An arginine on a helix, reaching toward both CDR2 and CDR3 of a nanobody, marks this site on a DUF433 domain-containing protein from Nitrospira sp. All structures and binding outcomes described here are computed, not measured.

Target sequence: MTTATSHPYIVSSDNILHGTPIVAGTRTPVRAIAELWKFGVAPEEILVRLPQLTLAQVFDALSYYQDQRSAIDEDIARQRVSADQIHPRLR

Starting nanobody: QVQLQESGGGLVQPGGSLRLSCAASGSTSIIDLTGWYRQPPGKQREWVATILSSGFTAYADSVKGRFAISRDNAKNTVYLQMNDLKPEDTAVYYCNALYSGRESWGQGTQVTVSS

Backbone model:
Amino acid sequence: MTTATSHPYIVSSDNILHGTPIVAGTRTPVRAIAELWKFGVAPEEILVRLPQLTLAQVFDALSYYQDQRSAIDEDIARQRVSADQIHPRLR
Amino acid sequence: QVQLQESGGGLVQPGGSLRLSCAASGSTSIIDLTGWYRQPPGKQREWVATILSSGFTAYADSVKGRFAISRDNAKNTVYLQMNDLKPEDTAVYYCNALYSGRESWGQGTQVTVSS
């Protein structure tokens, strides 16, 4: 079940990525788009790496990120810890 | 400066499988994302798959369900497992890494699917 947000392209779903905000009609979480933008990837270049999105969706996801910055930043950090535990890094 | 080396390409029959590797070396920077792209003969390069450092993956519709991208951080290597290969998968496959706002491309590896 998806839940609408105040952002026209962003929904949340308990069945998709544990309720994290996603771009509606996709499985792309807002955190993935925010992560790229925080690394310095321009919105147009995000499309090169996730070309199934539209620019409107990317801007809406970034706008959503700005409204929910702390929660999404915490989610990004949590996902990186989980990835490291699955694939241990060299010491 | 991160340097990327693809390997694992070759000639395979339709329905076959290959696993491509993209080994990263050089810089100590953490790679933020790795993507696979391909250039079919006489066509423009097209996106195949992306993996972020957070583990998120995305695929082009034409390969979804047949290809799987994965990462081995201990080896600094990203893989593309290609199953159920079709003649239209014939292309030079390139990996691309984004790190610290910079970009590196590999030299490419040829995949040929021939009946």

Numbering runs sequentially along each chain, rather than by an antibody scheme. Each trial makes one or two swaps in the template, the best design so far.

## Trial 1

With Ser53 to Asn and Tyr59 to Leu, both in CDR2, predicted binding remains comparable. Ser53 hydrogen-bonds to target Glu35 and Arg80, whereas Asn only grazes Glu35, and the pose shifts. Neither residue at 59 makes steady contact. The lost bonds seem to cost little, and the template stays.

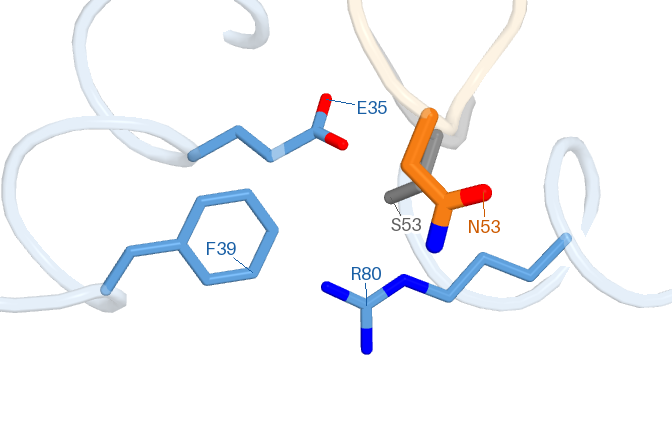
Ser53 to Asn near target Glu35, Phe39 and Arg80, with the old side chain gray, the new one orange and target residues blue. These views use one predicted model apiece and draw its polar contacts as dashes; some don't hold up in repeat predictions, and the text doesn't count them.

## Trial 2

Ser53 to Tyr, with Glu103 to Asp in CDR3, gives what is predicted to be a better binder. Tyr53 trades serine's hydrogen bonds for packing against target Arg80, whose long side chain suits an aromatic ring. The shorter Asp103 keeps the salt bridge to target Arg49. Either swap could be responsible, and both enter the template.

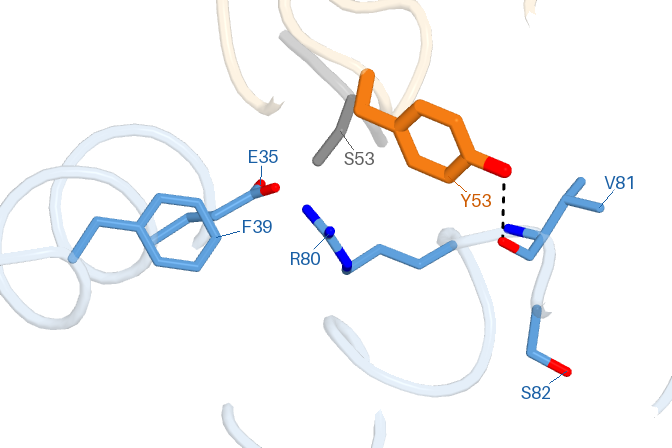
Ser53 to Tyr near target Glu35, Phe39 and Arg80.

## Trial 3

If the binder is given Asn96 to Asp and Asp103 to Glu in CDR3, it is expected to bind worse. Asn96 only brushes target Arg49, but Asp96 forms a salt bridge with it, as does Glu103. The binder's Tyr59 also gains a backbone hydrogen bond to target Gln52. These contacts do not explain the decline, although crowding two acids around one arginine may be costly.

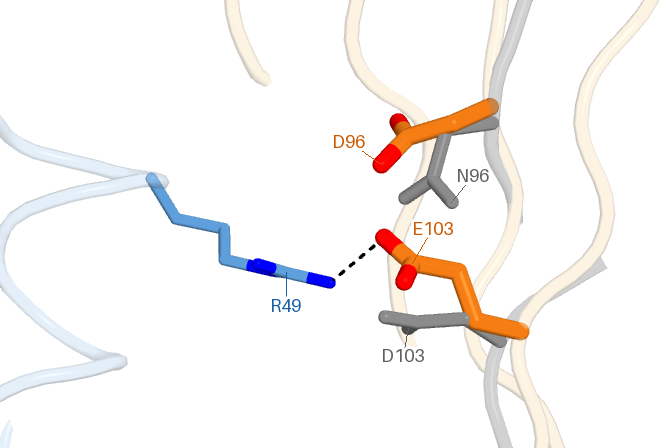
Asn96 to Asp and Asp103 to Glu beside target Arg49.

## Trial 4

Modelled binding after Tyr53 to Gln remains comparable. Gln still lies against target Arg80, and adds a hydrogen bond to it and a backbone hydrogen bond to target Glu35. Polar contacts can apparently stand in for the ring, but the template keeps Tyr.

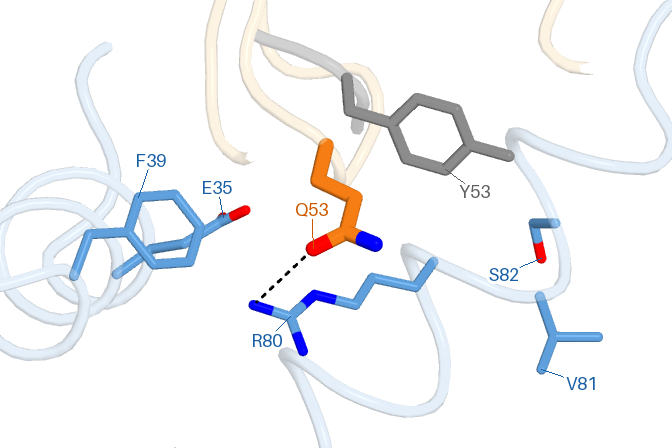
Tyr53 to Gln near target Glu35, Phe39 and Arg80.

## Trial 5

Leu33 to Asn in CDR1, with Tyr53 to Trp, is predicted to be a neutral change. Leu33 packs against target Leu36 and Arg49, while Asn makes only glancing contacts. Trp53 extends beyond target Arg80 to Glu35, Phe39 and Ile76, with backbone hydrogen bonds to Glu35 and Arg80, and the binder's Asn96 gains a hydrogen bond to Arg49. The two swaps may offset each other, and neither is kept.

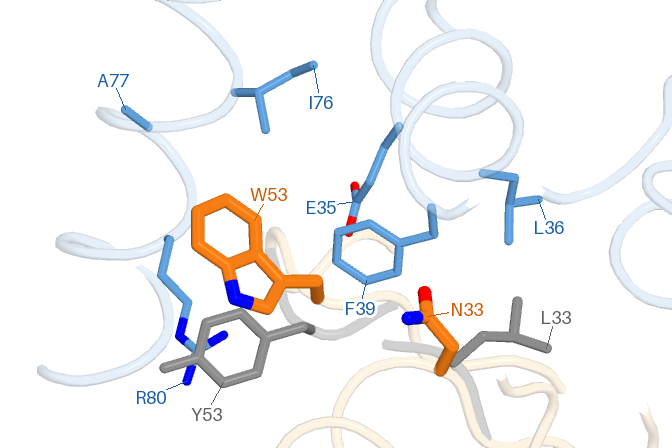
Tyr53 to Trp and Leu33 to Asn near target Glu35, Leu36, Phe39, Ile76 and Arg80, with the old binder laid onto the new pose.

## Trial 6

Given Phe56 to Ser in CDR2 and Gly101 to Ile in CDR3, the binder is expected to bind far worse, and it cannot be placed reliably. Phe56 covers target Thr28, Pro29 and Ala32, a patch that a small polar serine would probably leave bare. Gly101 only skims target Phe39, but a branched residue there could strain the loop.

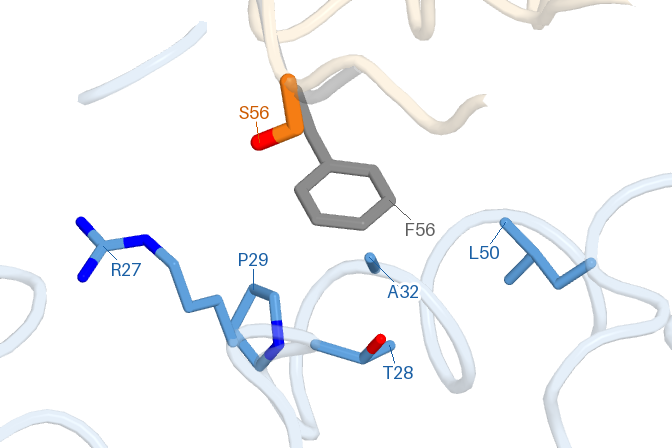
Phe56 to Ser near target Thr28, Pro29 and Ala32, with the variant laid onto the earlier design's pose.

## Trial 7

After Ile30 to Val in CDR1 and Asp103 to Met, predicted binding deteriorates sharply, leaving no dependable pose. Ile30 has no steady target contact, whereas Asp103 pairs with target Arg49. Losing that charge is the likelier cause, though this trial cannot separate the swaps.

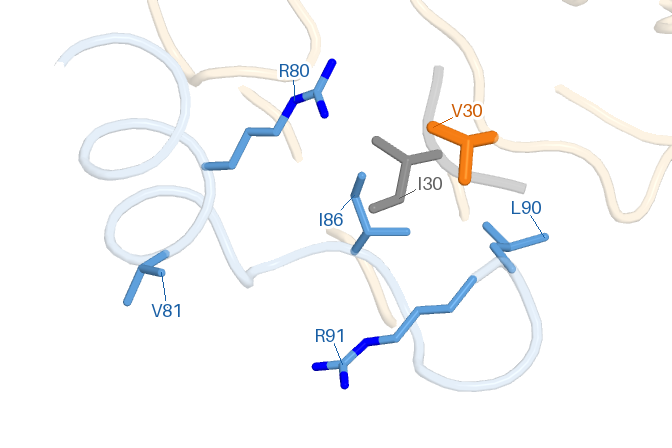
Ile30 to Val near target Arg80, Val81 and Ile86.

## Trial 8

Ser29 to Ala and Asp32 to Pro, both in CDR1, yield a binder predicted to be better. Position 29 makes no steady contact before or after. Pro32 keeps aspartate's packing against target Phe39 but gives up its salt bridge to target Arg80, and the pose shifts. Proline may stiffen the loop and suit the aromatic surface, though its share is not isolated. Both swaps join the template.

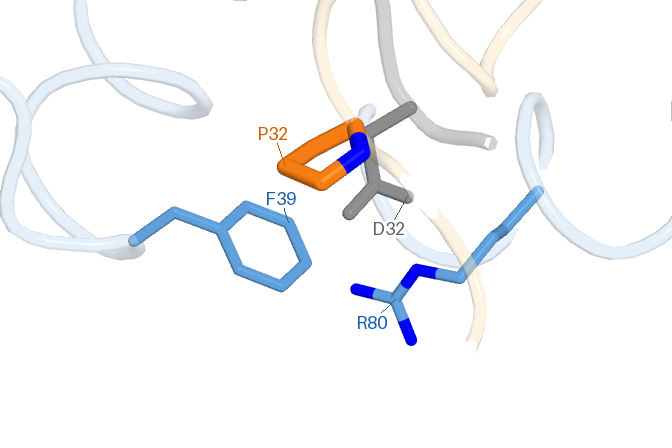
Asp32 to Pro beside target Phe39 and Arg80.

## Trial 9

If the binder receives Asp103 to Met alone, it is expected to bind far worse, with no trustworthy pose. Asp103 lies near the like charge of target Glu45 but forms a salt bridge with target Arg49. Neutral methionine removes both interactions, suggesting that the attraction outweighs the repulsion.

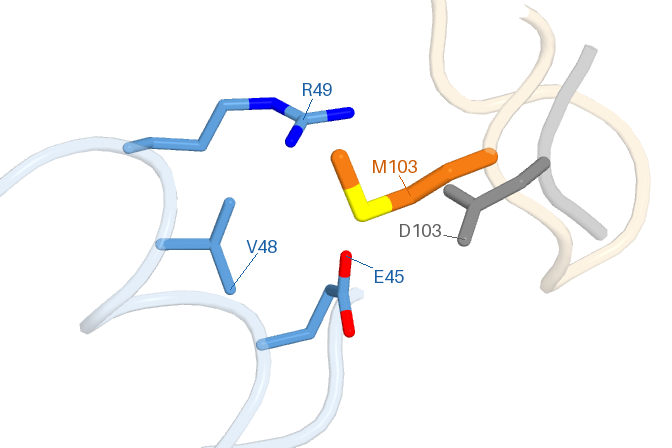
Asp103 to Met near target Glu45, Val48 and Arg49.

## Trial 10

With Asn96 to Tyr and Leu98 to Phe in CDR3, modelled binding deteriorates greatly and the pose becomes uncertain. In the template, Asn96 sits at the edge of target Arg49 and Leu98 rests on target Val41. Two aromatic rings may be more than this space can hold.

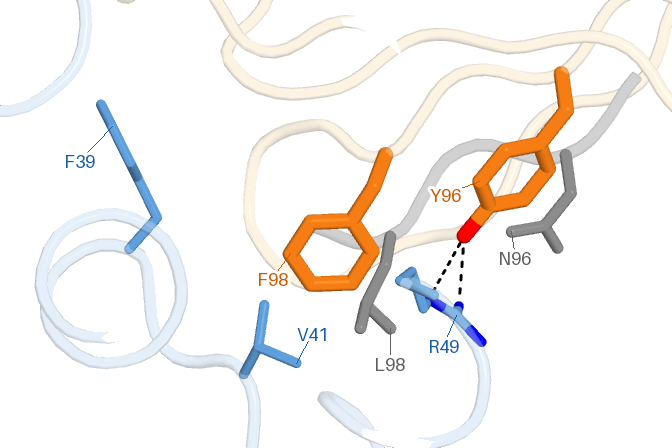
Asn96 to Tyr and Leu98 to Phe near target Phe39, Val41 and Arg49.

## Trial 11

Leu52 to His in CDR2 makes for a far worse binder by prediction, one that finds no reliable position on the target. Leu52 packs against target Ala32 and Leu36, on one face of a helix. A polar, rigid imidazole is probably a poor match for this aliphatic surface.

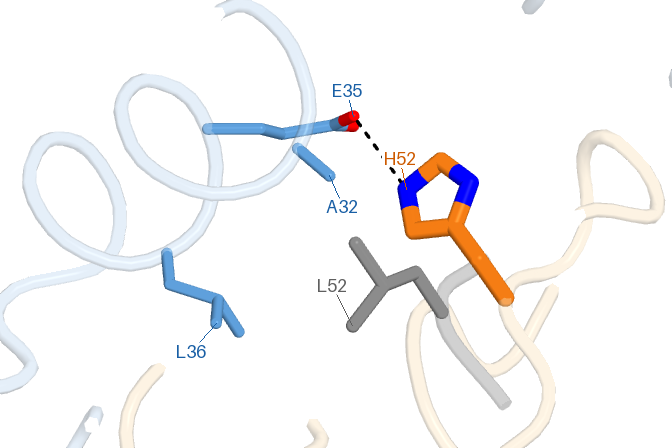
Leu52 to His beside target Ala32, Glu35 and Leu36.

## Trial 12

Given Ser54 to Asp in CDR2 and Asp103 to Tyr, the binder is expected to bind worse. Asp54 gains a salt bridge to target Arg31 and packs against Gln79, but puts a negative charge beside Glu35, serine's hydrogen-bond partner. Tyr103 lies against target Arg49 without the salt bridge. Elsewhere, the binder's Tyr37 gains a hydrogen bond to Arg49, and its Leu98 leaves target Val41. Either change in charge could account for the decline.

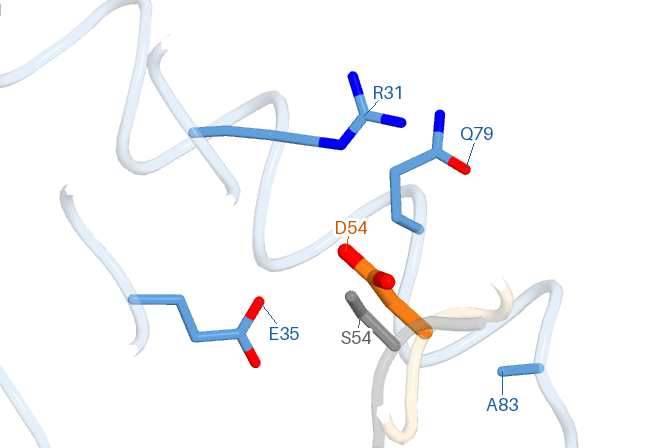
Ser54 to Asp near target Arg31, Glu35 and Gln79.

## Trial 13

Predicted binding after Thr50 to Leu and Tyr53 to Arg, both in CDR2, deteriorates. Leu50 still touches target Arg49, but loses threonine's hydrogen bond to that residue's backbone and its contact with target Leu50. Tyr53 in this template packs against target Arg80 and Asp84 and hydrogen-bonds to the latter. Arg53 forms a salt bridge with Asp84 but brings a like charge to Arg80. Both the missing hydroxyl at 50 and the repulsion are plausible costs.

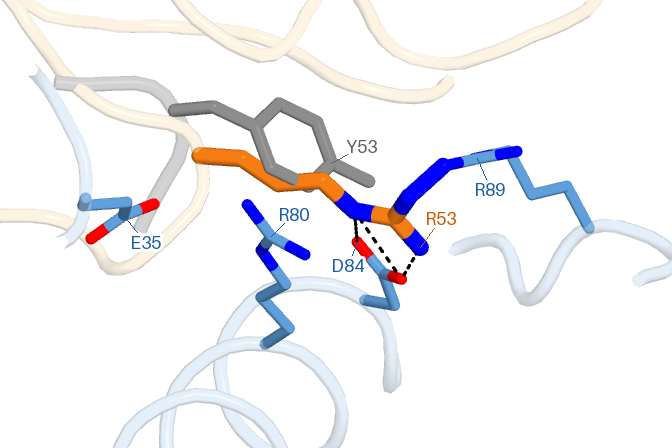
Tyr53 to Arg near target Glu35, Arg80 and Asp84.

## Trial 14

Leu33 to Ala in CDR1 produces what is predicted to be a far better binder. Alanine gives up contact with target Leu36 but still meets Arg49. The binder's Tyr53 now also packs against target Phe39, and its Leu98 against Arg49. The small nonpolar side chain probably lets the neighboring loops settle closer, and Ala33 enters the template.

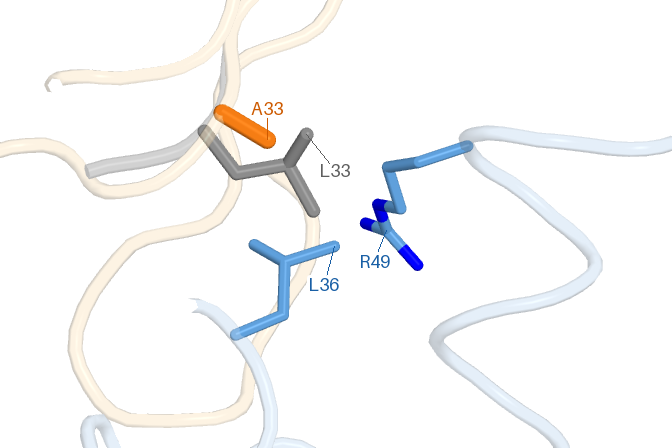
Leu33 to Ala beside target Leu36 and Arg49.

## Trial 15

If the binder is given Phe56 to Val, it is expected to bind worse. Valine reaches target Pro29 and Ala32 but not Thr28. Target Glu35 also loses its packing with the binder's Leu52 and its backbone hydrogen bonds with Tyr53 and Ser54, suggesting that the ring helps seat all of CDR2.

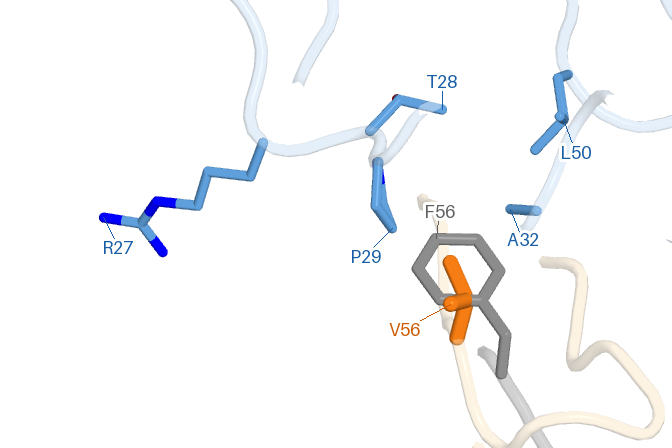
Phe56 to Val near target Thr28, Pro29 and Ala32.

## Trial 16

With Phe56 to Ile, computed binding deteriorates. Of the ring's three target partners, isoleucine keeps only Ala32, losing Thr28 and Pro29. Hydrophobicity alone seems insufficient here.

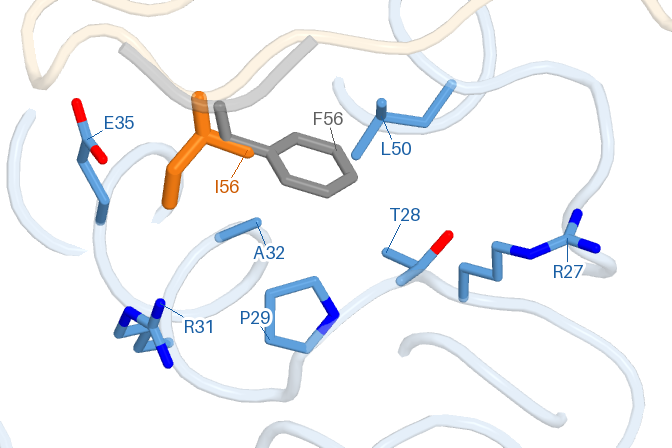
Phe56 to Ile near target Thr28, Pro29 and Ala32.

## Trial 17

Leu52 to Thr with Asn96 to Ile gives a binder predicted to be far worse, without a credible pose. In this template, Leu52 spans target Ala32, Glu35 and Leu36, and Asn96 hydrogen-bonds to target Arg49. Threonine is probably too short and polar for the first role, and isoleucine's side chain cannot fill the second.

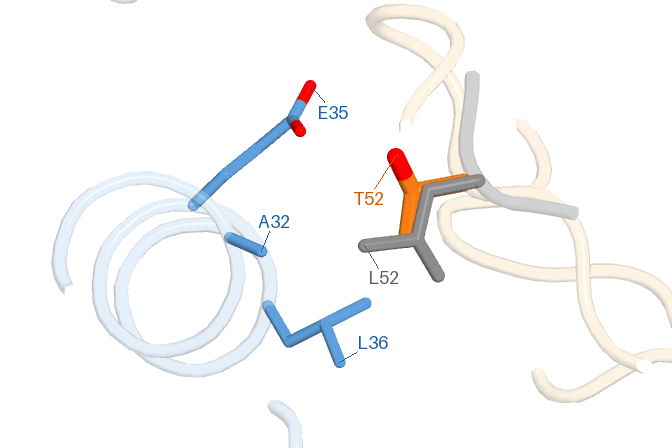
Leu52 to Thr beside target Ala32, Glu35 and Leu36.

## Trial 18

Given Thr50 to Ile and Leu98 to Ile, the binder is expected to bind far worse. Ile98 keeps leucine's contacts with target Val41 and Arg49. Ile50 still packs against Arg49 but loses the hydrogen bond to its backbone. That loss is the visible difference, as in trial 13, though the altered branching at 98 may also matter.

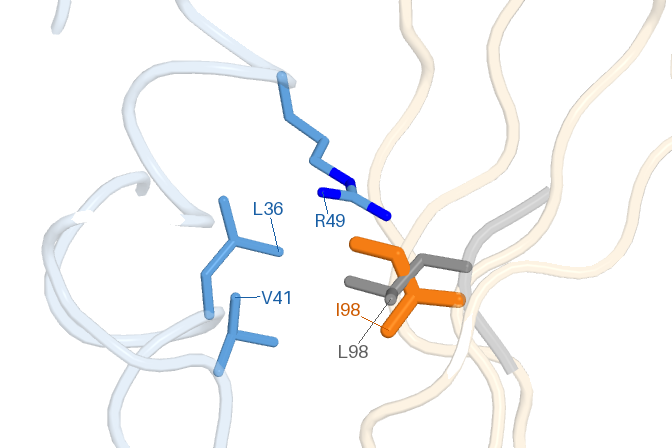
Leu98 to Ile near target Leu36, Val41 and Arg49.

## Trial 19

After Phe56 to Leu, predicted binding deteriorates steeply. Leucine touches target Pro29 and Ala32 but misses Thr28, the pose shifts, and the same three CDR2 contacts with target Glu35 disappear as with valine. The contacts do not explain why leucine fares worse than valine, but every aliphatic replacement falls short of the ring.

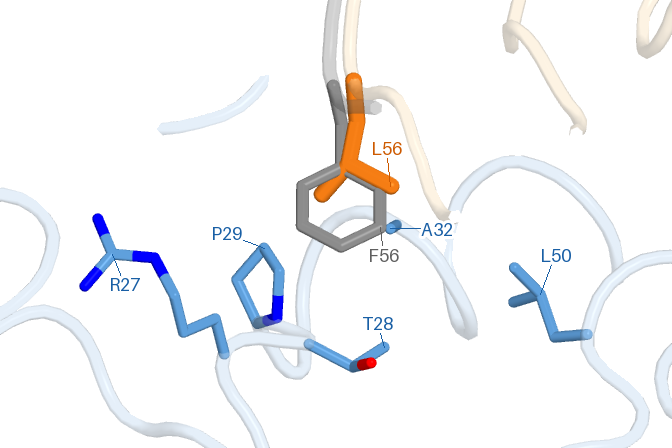
Phe56 to Leu near target Thr28, Pro29 and Ala32.

## The final design

The best design is the template from trial 14, which carries Ser29 to Ala, Asp32 to Pro, Leu33 to Ala, Ser53 to Tyr and Glu103 to Asp. It is predicted to bind far better than the starting nanobody, with moderate confidence in the modelled interface.

Final sequence: QVQLQESGGGLVQPGGSLRLSCAASGSTAIIPATGWYRQPPGKQREWVATILYSGFTAYADSVKGRFAISRDNAKNTVYLQMNDLKPEDTAVYYCNALYSGRDSWGQGTQVTVSS

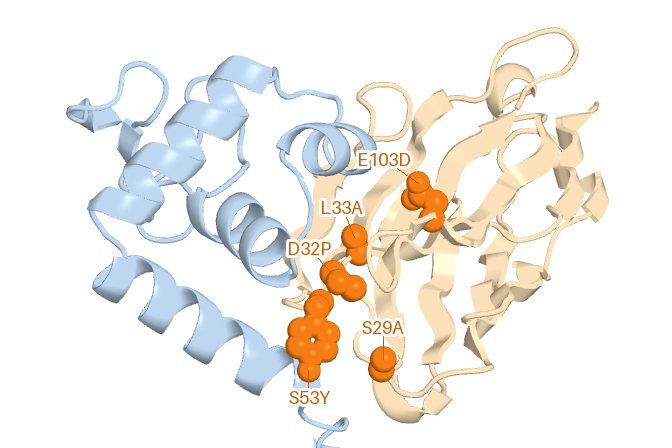
The whole final complex, with the target pale blue, the binder pale orange and the side chains that differ from the start as orange spheres.

## What the target wants

The predictions favor a binder that surrounds target Arg49, with Asp103 supplying a salt bridge, Thr50 a hydrogen bond to its backbone, Asn96 another hydrogen bond, and Leu98 packing against both it and Val41. Of these four, only position 103 is tested alone. A small Ala33 beside Arg49 gives the clearest predicted gain.

Along the target helix from Ala32 to Phe39, the predictions favor aliphatic Leu52, an uncharged Ser54 to hydrogen-bond with Glu35, and aromatic Phe56 reaching across to Thr28 and Pro29. Pro32, retained as part of a pair, rests on target Phe39. Position 53, facing target Arg80, is more tolerant, with Tyr and Gln faring alike.

Single swaps argue against Met at 103, His at 52, Leu at 33 and aliphatic replacements for Phe56. Paired swaps suggest, less firmly, avoiding the loss of the hydroxyl at 50, added bulk at 96 and 98, a second acid at Arg49, and like charges next to target Glu35 or Arg80.